Scientist: An arginine stands out from a helix of our target, the surface antigen domain-containing protein from Rhodobium, putting a positive charge beside a hydrophobic patch.

The target sequence is: MTIRHHPFATALLVAASLGLAGCSGEPDEDDMEEALRRDPMMSRLAEVTANQPVPQGRETTAEAYLDSLSVNKSGCAEARGAPGYVCDFKMTIGTNRSNMRSDRPGKGRFFQADDGWTYQEMR

The starting minibinder, 84 residues long, is: MTESPSGVKTKKLAKNIYLQEYKGTLFLVFVAPAREYRSEEEIYREIDKAARKHGIRVIQLLFPPNLDDKDGYAEVIYHVERKQ

How does the binder meet that arginine?

Colleague: That is target Arg44, and binder Tyr22, Lys23, Thr25 and Phe27 surround it. The binder's strands cover that helix and reach the target's loops around Pro55 and Arg97. All structures and effects here are computed, not measured by experiment.

Scientist: Is binding worse or better with Tyr18→Phe in the binder?

Colleague: Neither; it is predicted to be unchanged. Both rings rest on target Pro53, so the hydroxyl seems dispensable. The starting design remains the parent, which is replaced only when a mutant improves on it.

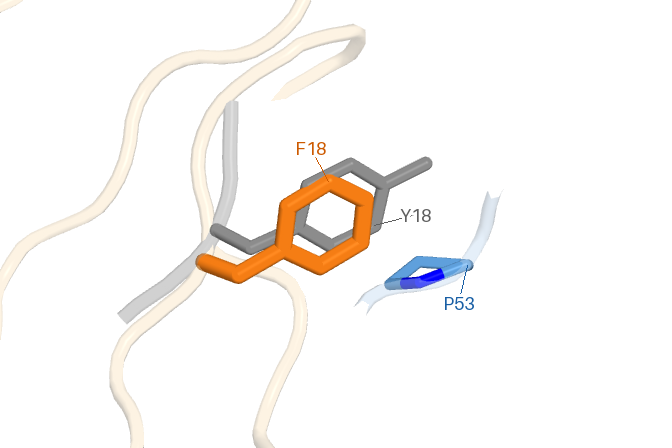
Tyr18→Phe beside target Pro53, with the old side chain gray, the new one orange and the target blue. Here and below, any dashes link polar atoms that lie close in one sampled model; some don't hold up in repeat predictions, and the text doesn't count them.

Scientist: Is the binder improved by Val8→Ala + Pro64→Leu?

Colleague: It appears not; predicted binding worsens. Binder Val8 lies against target Glu47, Val48 and Asn51, whereas alanine reaches only Asn51. Position 64 merely grazes the target either way. Lost helix coverage is a plausible cost, but removing the loop proline could also matter.

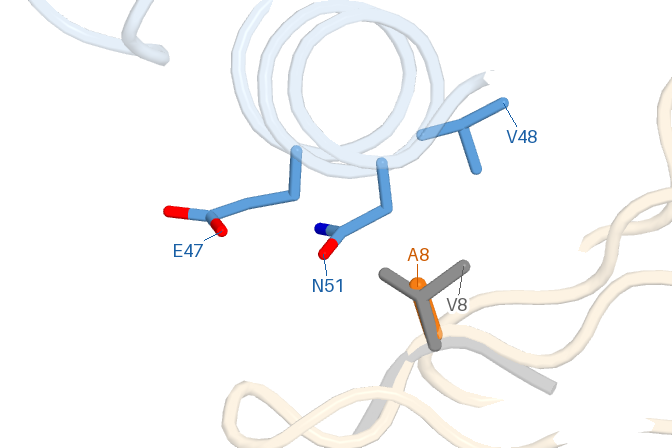
Val8→Ala with target Glu47, Val48 and Asn51.

Scientist: Is the Lys23→Tyr + Phe63→Asp mutant worth pursuing?

Colleague: Not for binding, which is modelled as unchanged. Tyr23 keeps little of lysine's contact with target Arg44. Asp63 trades packing against target Leu45 and Ile93 for a salt bridge to Arg104. Binder Asn66 gains a hydrogen bond and Glu75 loses one, so the effects may cancel.

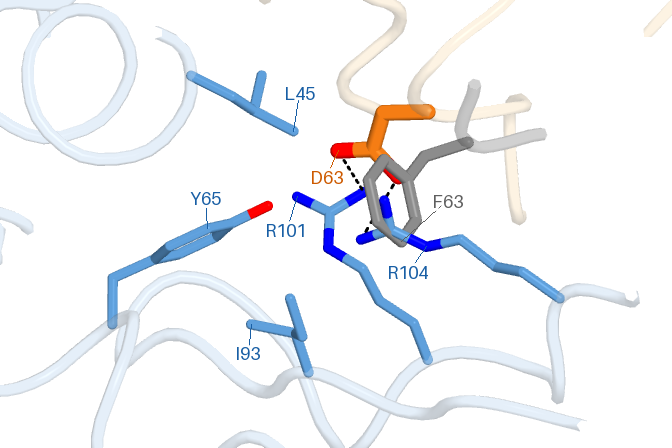
Phe63→Asp with target Leu45, Ile93 and Arg104.

Scientist: Rank Asp69→Ser against the parent: which binds more strongly?

Colleague: Neither; the predictions look equivalent. Aspartate touches target Asn99 and serine makes no lasting contact, suggesting that this loop side chain contributes little.

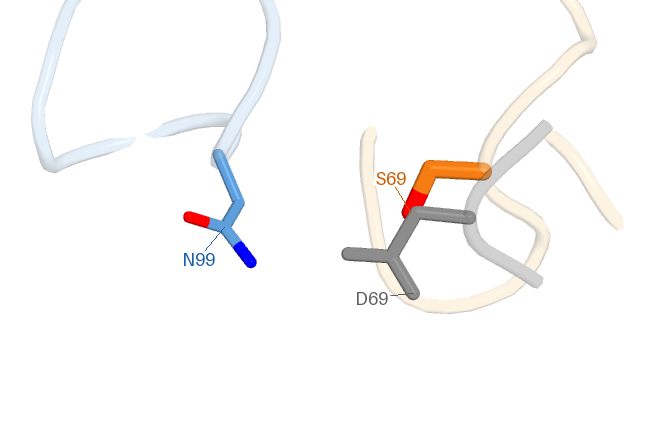
Asp69→Ser with target Asn99.

Scientist: Is binding worse or better with Tyr22→Leu?

Colleague: Neither, by prediction. Leucine still lies against target Arg44 and Glu47, so a ring seems unnecessary. Binder Thr25 loses its hydrogen bond to that arginine without evident cost.

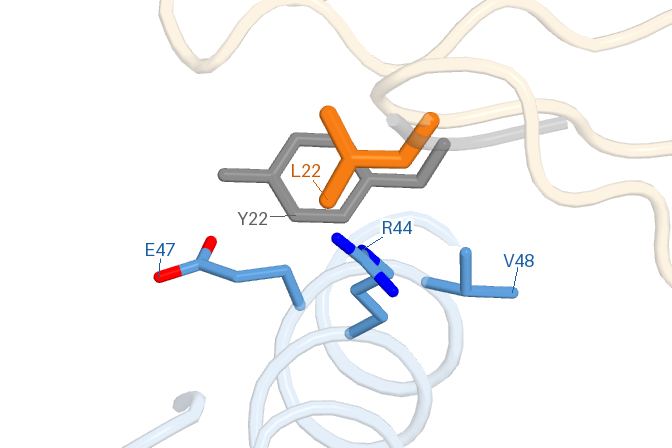
Tyr22→Leu with target Arg44, Glu47 and Val48.

Scientist: Does Tyr73→Trp improve the binder?

Colleague: It appears not; computed binding stays level. Tryptophan keeps the packing against target Pro55 and Arg58 and adds Met100, but gives up Arg97, including a bond between the backbones. The larger ring seems only to exchange contacts.

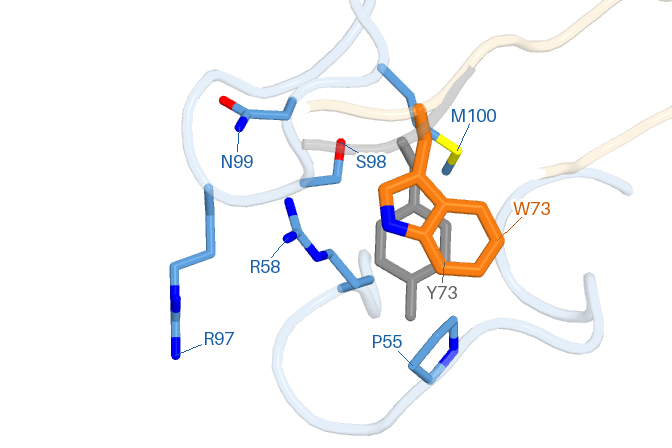
Tyr73→Trp with target Pro55, Arg58, Arg97 and Met100.

Scientist: Is Tyr22→Asn worth pursuing?

Colleague: Not for binding; no change is predicted. In place of tyrosine's packing across target Arg44 and Glu47, the small amide touches Arg44 and hydrogen-bonds to its backbone and to Glu47. That glutamate gains a salt bridge with binder Lys23 but loses its bond to binder Ser6. Polar contacts apparently serve as well as packing here.

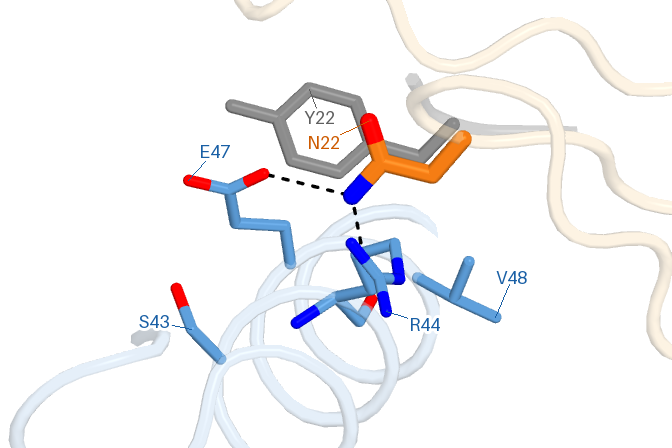
Tyr22→Asn with target Arg44 and Glu47.

Scientist: Which binds more strongly, Gln20→Arg + Glu75→Ser or the parent?

Colleague: The parent is predicted to. Arg20 keeps glutamine's contacts with target Val48 and Asn51 and extends to Gln52. Ser75 reaches target Asn99 and Met100, but loses glutamate's salt bridge to Arg97 and hydrogen bond to Gln52. Binder Ser6 and Thr25 also lose bonds to the helix. Either substitution could be responsible.

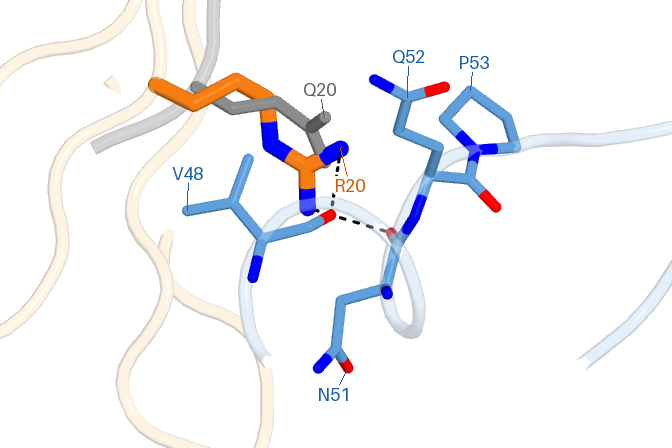
Gln20→Arg with target Val48, Asn51 and Gln52.

Scientist: Is binding worse or better with Phe27→Met + Asp71→Ser?

Colleague: Worse, in the prediction. Phe27 spans target Met41, Arg44, Leu45 and Val48, and its replacement misses Met41. Ser71 touches target Ser98 instead of making a backbone bond to Arg58. A broad, rigid ring may cover the hydrophobic patch better than a flexible chain, though this pair doesn't isolate that.

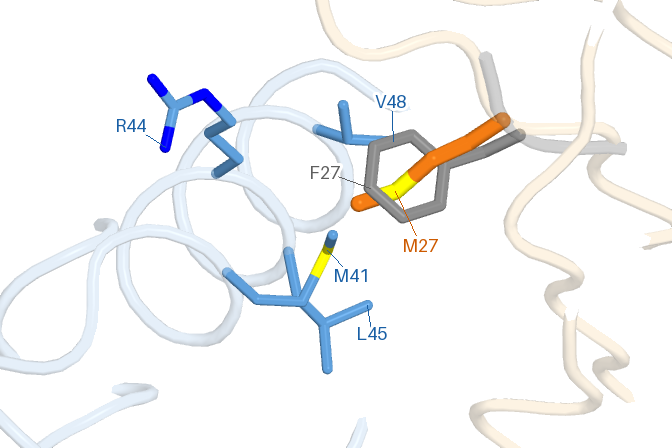
Phe27→Met with target Met41, Arg44, Leu45 and Val48.

Scientist: Is the binder improved by Lys23→Arg?

Colleague: It appears not; modelled binding is the same. Lysine lies against target Arg44, while arginine only brushes it. Both put a positive charge near another, so there may be little attraction to lose.

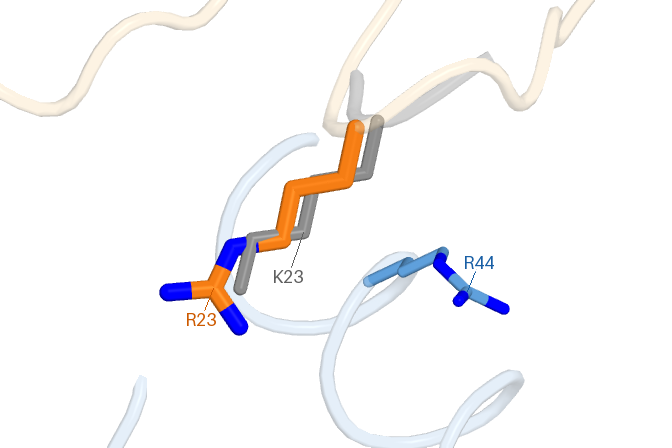
Lys23→Arg with target Arg44.

Scientist: Is Glu75→Met worth pursuing for binding?

Colleague: No, on this parent it is predicted to bind worse. Methionine packs against target Thr49 and Met100 but cannot keep the salt bridge to Arg97 or the hydrogen bond to Gln52. Some contacts form elsewhere, while binder Val8 leaves target Val48 and binder Phe27 leaves target Leu45. Here the gains apparently fall short of the losses.

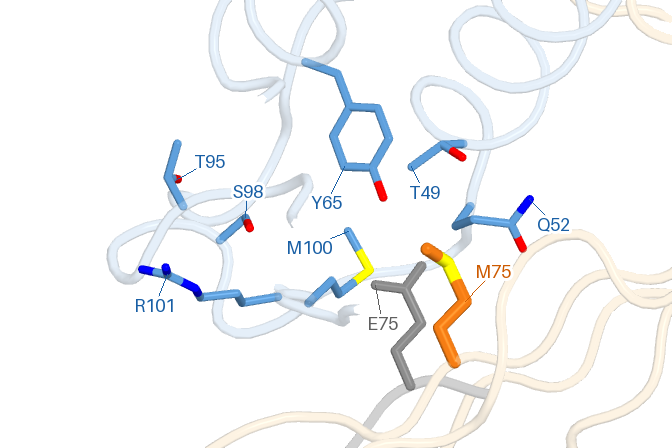
Glu75→Met with target Thr49, Gln52 and Met100.

Scientist: How does Ser4→Tyr + Tyr73→Asp rank against the parent?

Colleague: The parent is expected to bind more strongly. Tyr4 still touches target Asn51 but loses serine's hydrogen bond. Asp73 forms a salt bridge to target Arg58 at the expense of tyrosine's packing and its backbone bond to Arg97. Binder Ser6 and Gln20 lose hydrogen bonds too, and neither substitution can be singled out.

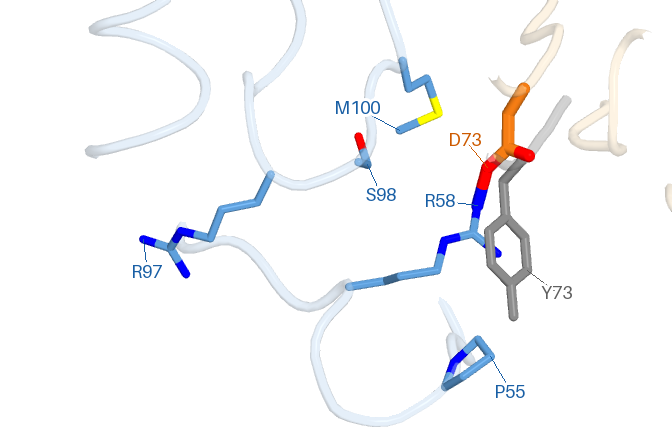
Tyr73→Asp with target Pro55, Arg58 and Arg97.

Scientist: Is binding worse or better with Phe63→Tyr?

Colleague: Neither; it is computed to be unchanged. Phenylalanine sits against target Leu45 and Ile93, while tyrosine only skims Ile93 and Met100. The original packing therefore seems expendable.

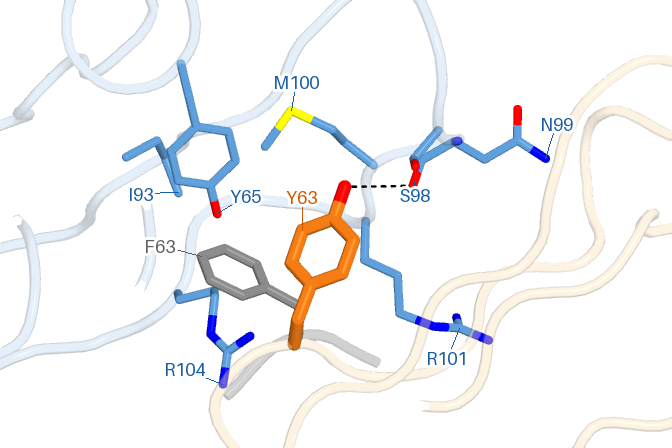
Phe63→Tyr with target Ile93 and Met100.

Scientist: Does Leu67→Phe + His79→Arg improve the binder?

Colleague: It appears not; the prediction holds steady. Neither residue at 67 keeps contact with the target. Arg79 leans on target Met41 as histidine does, perhaps through the nonpolar part of its chain.

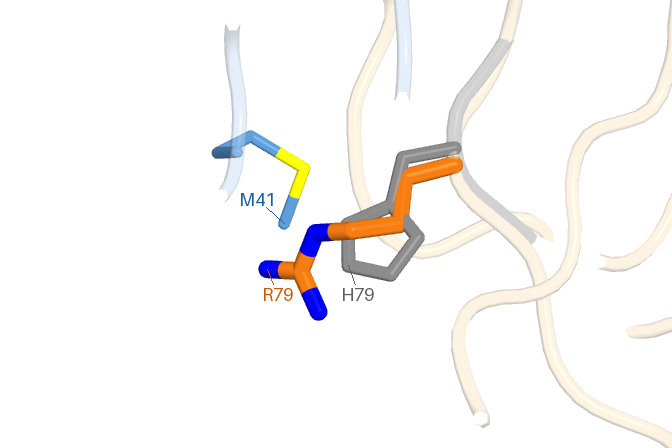
His79→Arg with target Met41.

Scientist: Is Phe63→His worth pursuing?

Colleague: Yes, it is predicted to bind better and becomes the parent. Histidine leaves target Leu45 and Ile93 for Met100 and Ser102, hydrogen-bonding to the Met100 backbone and to Ser102. Binder Asp69 adds a backbone bond to target Asn99. A compact ring with hydrogen-bonding nitrogens may suit this partly polar edge.

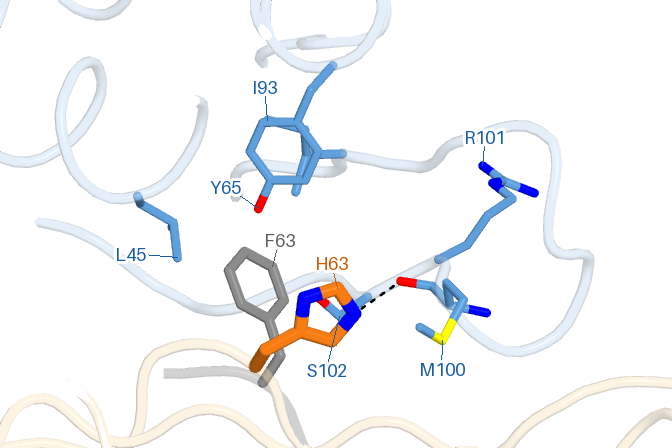
Phe63→His with target Leu45, Ile93, Met100 and Ser102.

Scientist: Rank Gln60→Arg against this new parent.

Colleague: Their predicted binding looks equivalent. A hydrogen bond to target Glu121 becomes a salt bridge, but the new charge is also close to target Arg123. Repulsion may offset the attraction, and Gln60 stays.

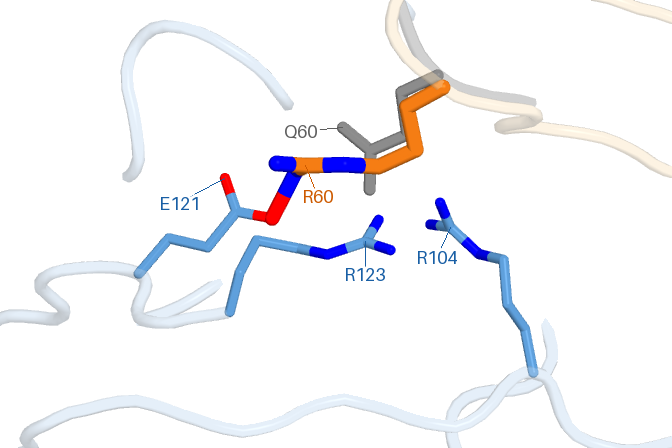
Gln60→Arg with target Glu121 and Arg123.

Scientist: Is binding worse or better with Tyr73→Phe?

Colleague: Neither, as modelled. Phenylalanine keeps the packing against target Pro55 and Arg58, adds Arg97, and makes backbone bonds to Arg97 and Asn99. Binder Glu75 meanwhile loses packing against target Gln52 and Met100, which may even things out.

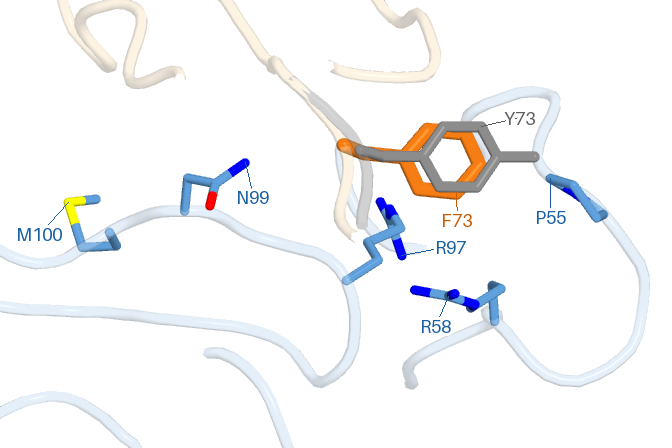
Tyr73→Phe with target Pro55, Arg58, Arg97 and Asn99.

Scientist: Is the binder improved by Tyr73→Glu?

Colleague: It appears so; predicted binding strengthens, and Glu73 joins His63 in the parent. Glutamate retains contact with target Pro55 while forming a salt bridge to Arg58 and a backbone bond to Asn99. Being longer than aspartate may let it combine packing with charge pairing, though the aspartate mutant has another substitution and a different parent. Elsewhere, binder Leu62 gains a backbone bond to target Ser102, and binder Glu75 loses its bond to target Gln52.

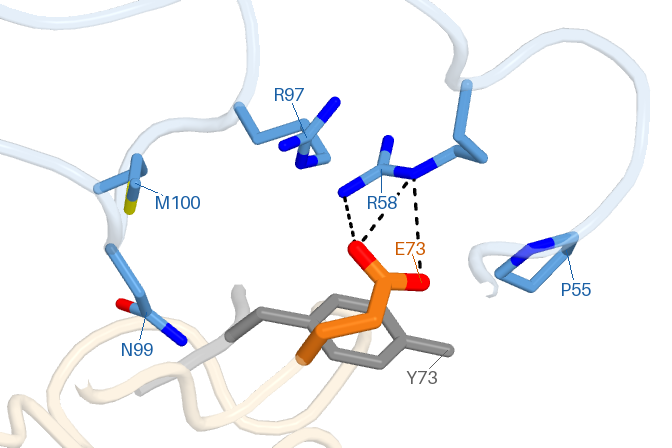
Tyr73→Glu with target Pro55, Arg58 and Asn99.

Scientist: Is Lys23→Glu + Glu75→Met worth pursuing?

Colleague: Yes, it is expected to bind better, and both are kept. Glu23 replaces a like charge beside target Arg44 with a salt bridge. Met75 gives up the bridge to target Arg97 and packs against Gln52 and Met100, while binder Thr10 and Tyr18 gain contacts with target Pro53 and Val54, respectively. Since Glu75→Met alone fares worse on the starting design, Glu23 may outweigh its cost, or the altered interface may accommodate it better. This mutant cannot distinguish the two.

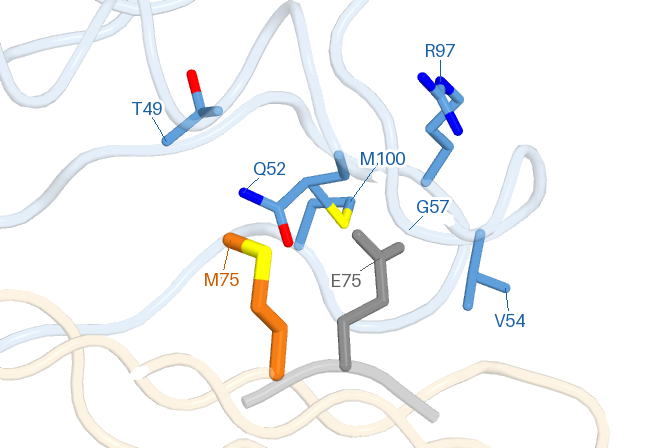
Glu75→Met with target Gln52, Arg97 and Met100.

Scientist: Which design is best overall?

Colleague: That one, carrying Lys23→Glu + Phe63→His + Tyr73→Glu + Glu75→Met. It is predicted to bind far better than the start, with a confidently modelled interface.

Its sequence is: MTESPSGVKTKKLAKNIYLQEYEGTLFLVFVAPAREYRSEEEIYREIDKAARKHGIRVIQLLHPPNLDDKDGEAMVIYHVERKQ

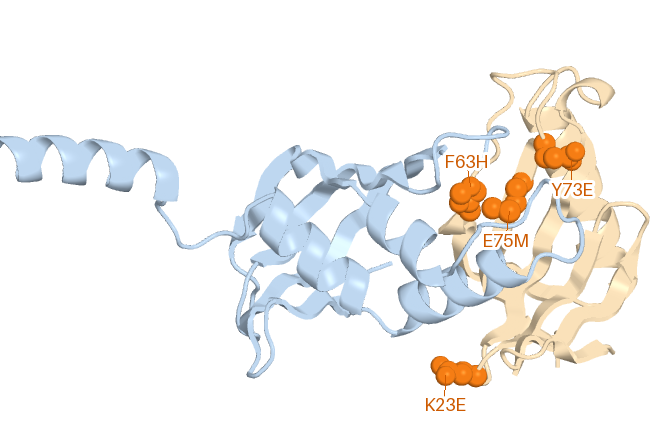
The final complex, with the target pale blue, the binder pale orange and side chains that differ from the start as orange spheres.

Scientist: What does this target want from a binder?

Colleague: The predictions favor hydrophobic cover for the target helix, edged with complementary polar groups. Binder Phe27 spans the patch around target Met41, Leu45 and Val48, supported by binder Leu62 and Ile77. Binder Ser4, Ser6, Val8 and Gln20 gather around target Asn51.

The clearest gains come from histidine at binder 63, where phenylalanine and tyrosine do less well, and glutamate at 73. Their partners shift, though: in the final model His63 keeps its bond to the target's Met100 backbone and meets Tyr65 and Ile93, while Glu73 touches target Gln56 with no salt bridge to Arg58. An acid at binder 23, facing target Arg44, is favored together with methionine at 75.

Binder positions 18, 22, 60, 69 and 79 tolerate the replacements tried without benefit, and exchanging one aromatic for another at 73 gains nothing. The predictions argue against removing Glu75 from the starting interface without compensation. Less certainly, because those substitutions come in pairs, they also discourage shrinking Val8, giving up the Phe27 ring or putting the shorter aspartate at 73.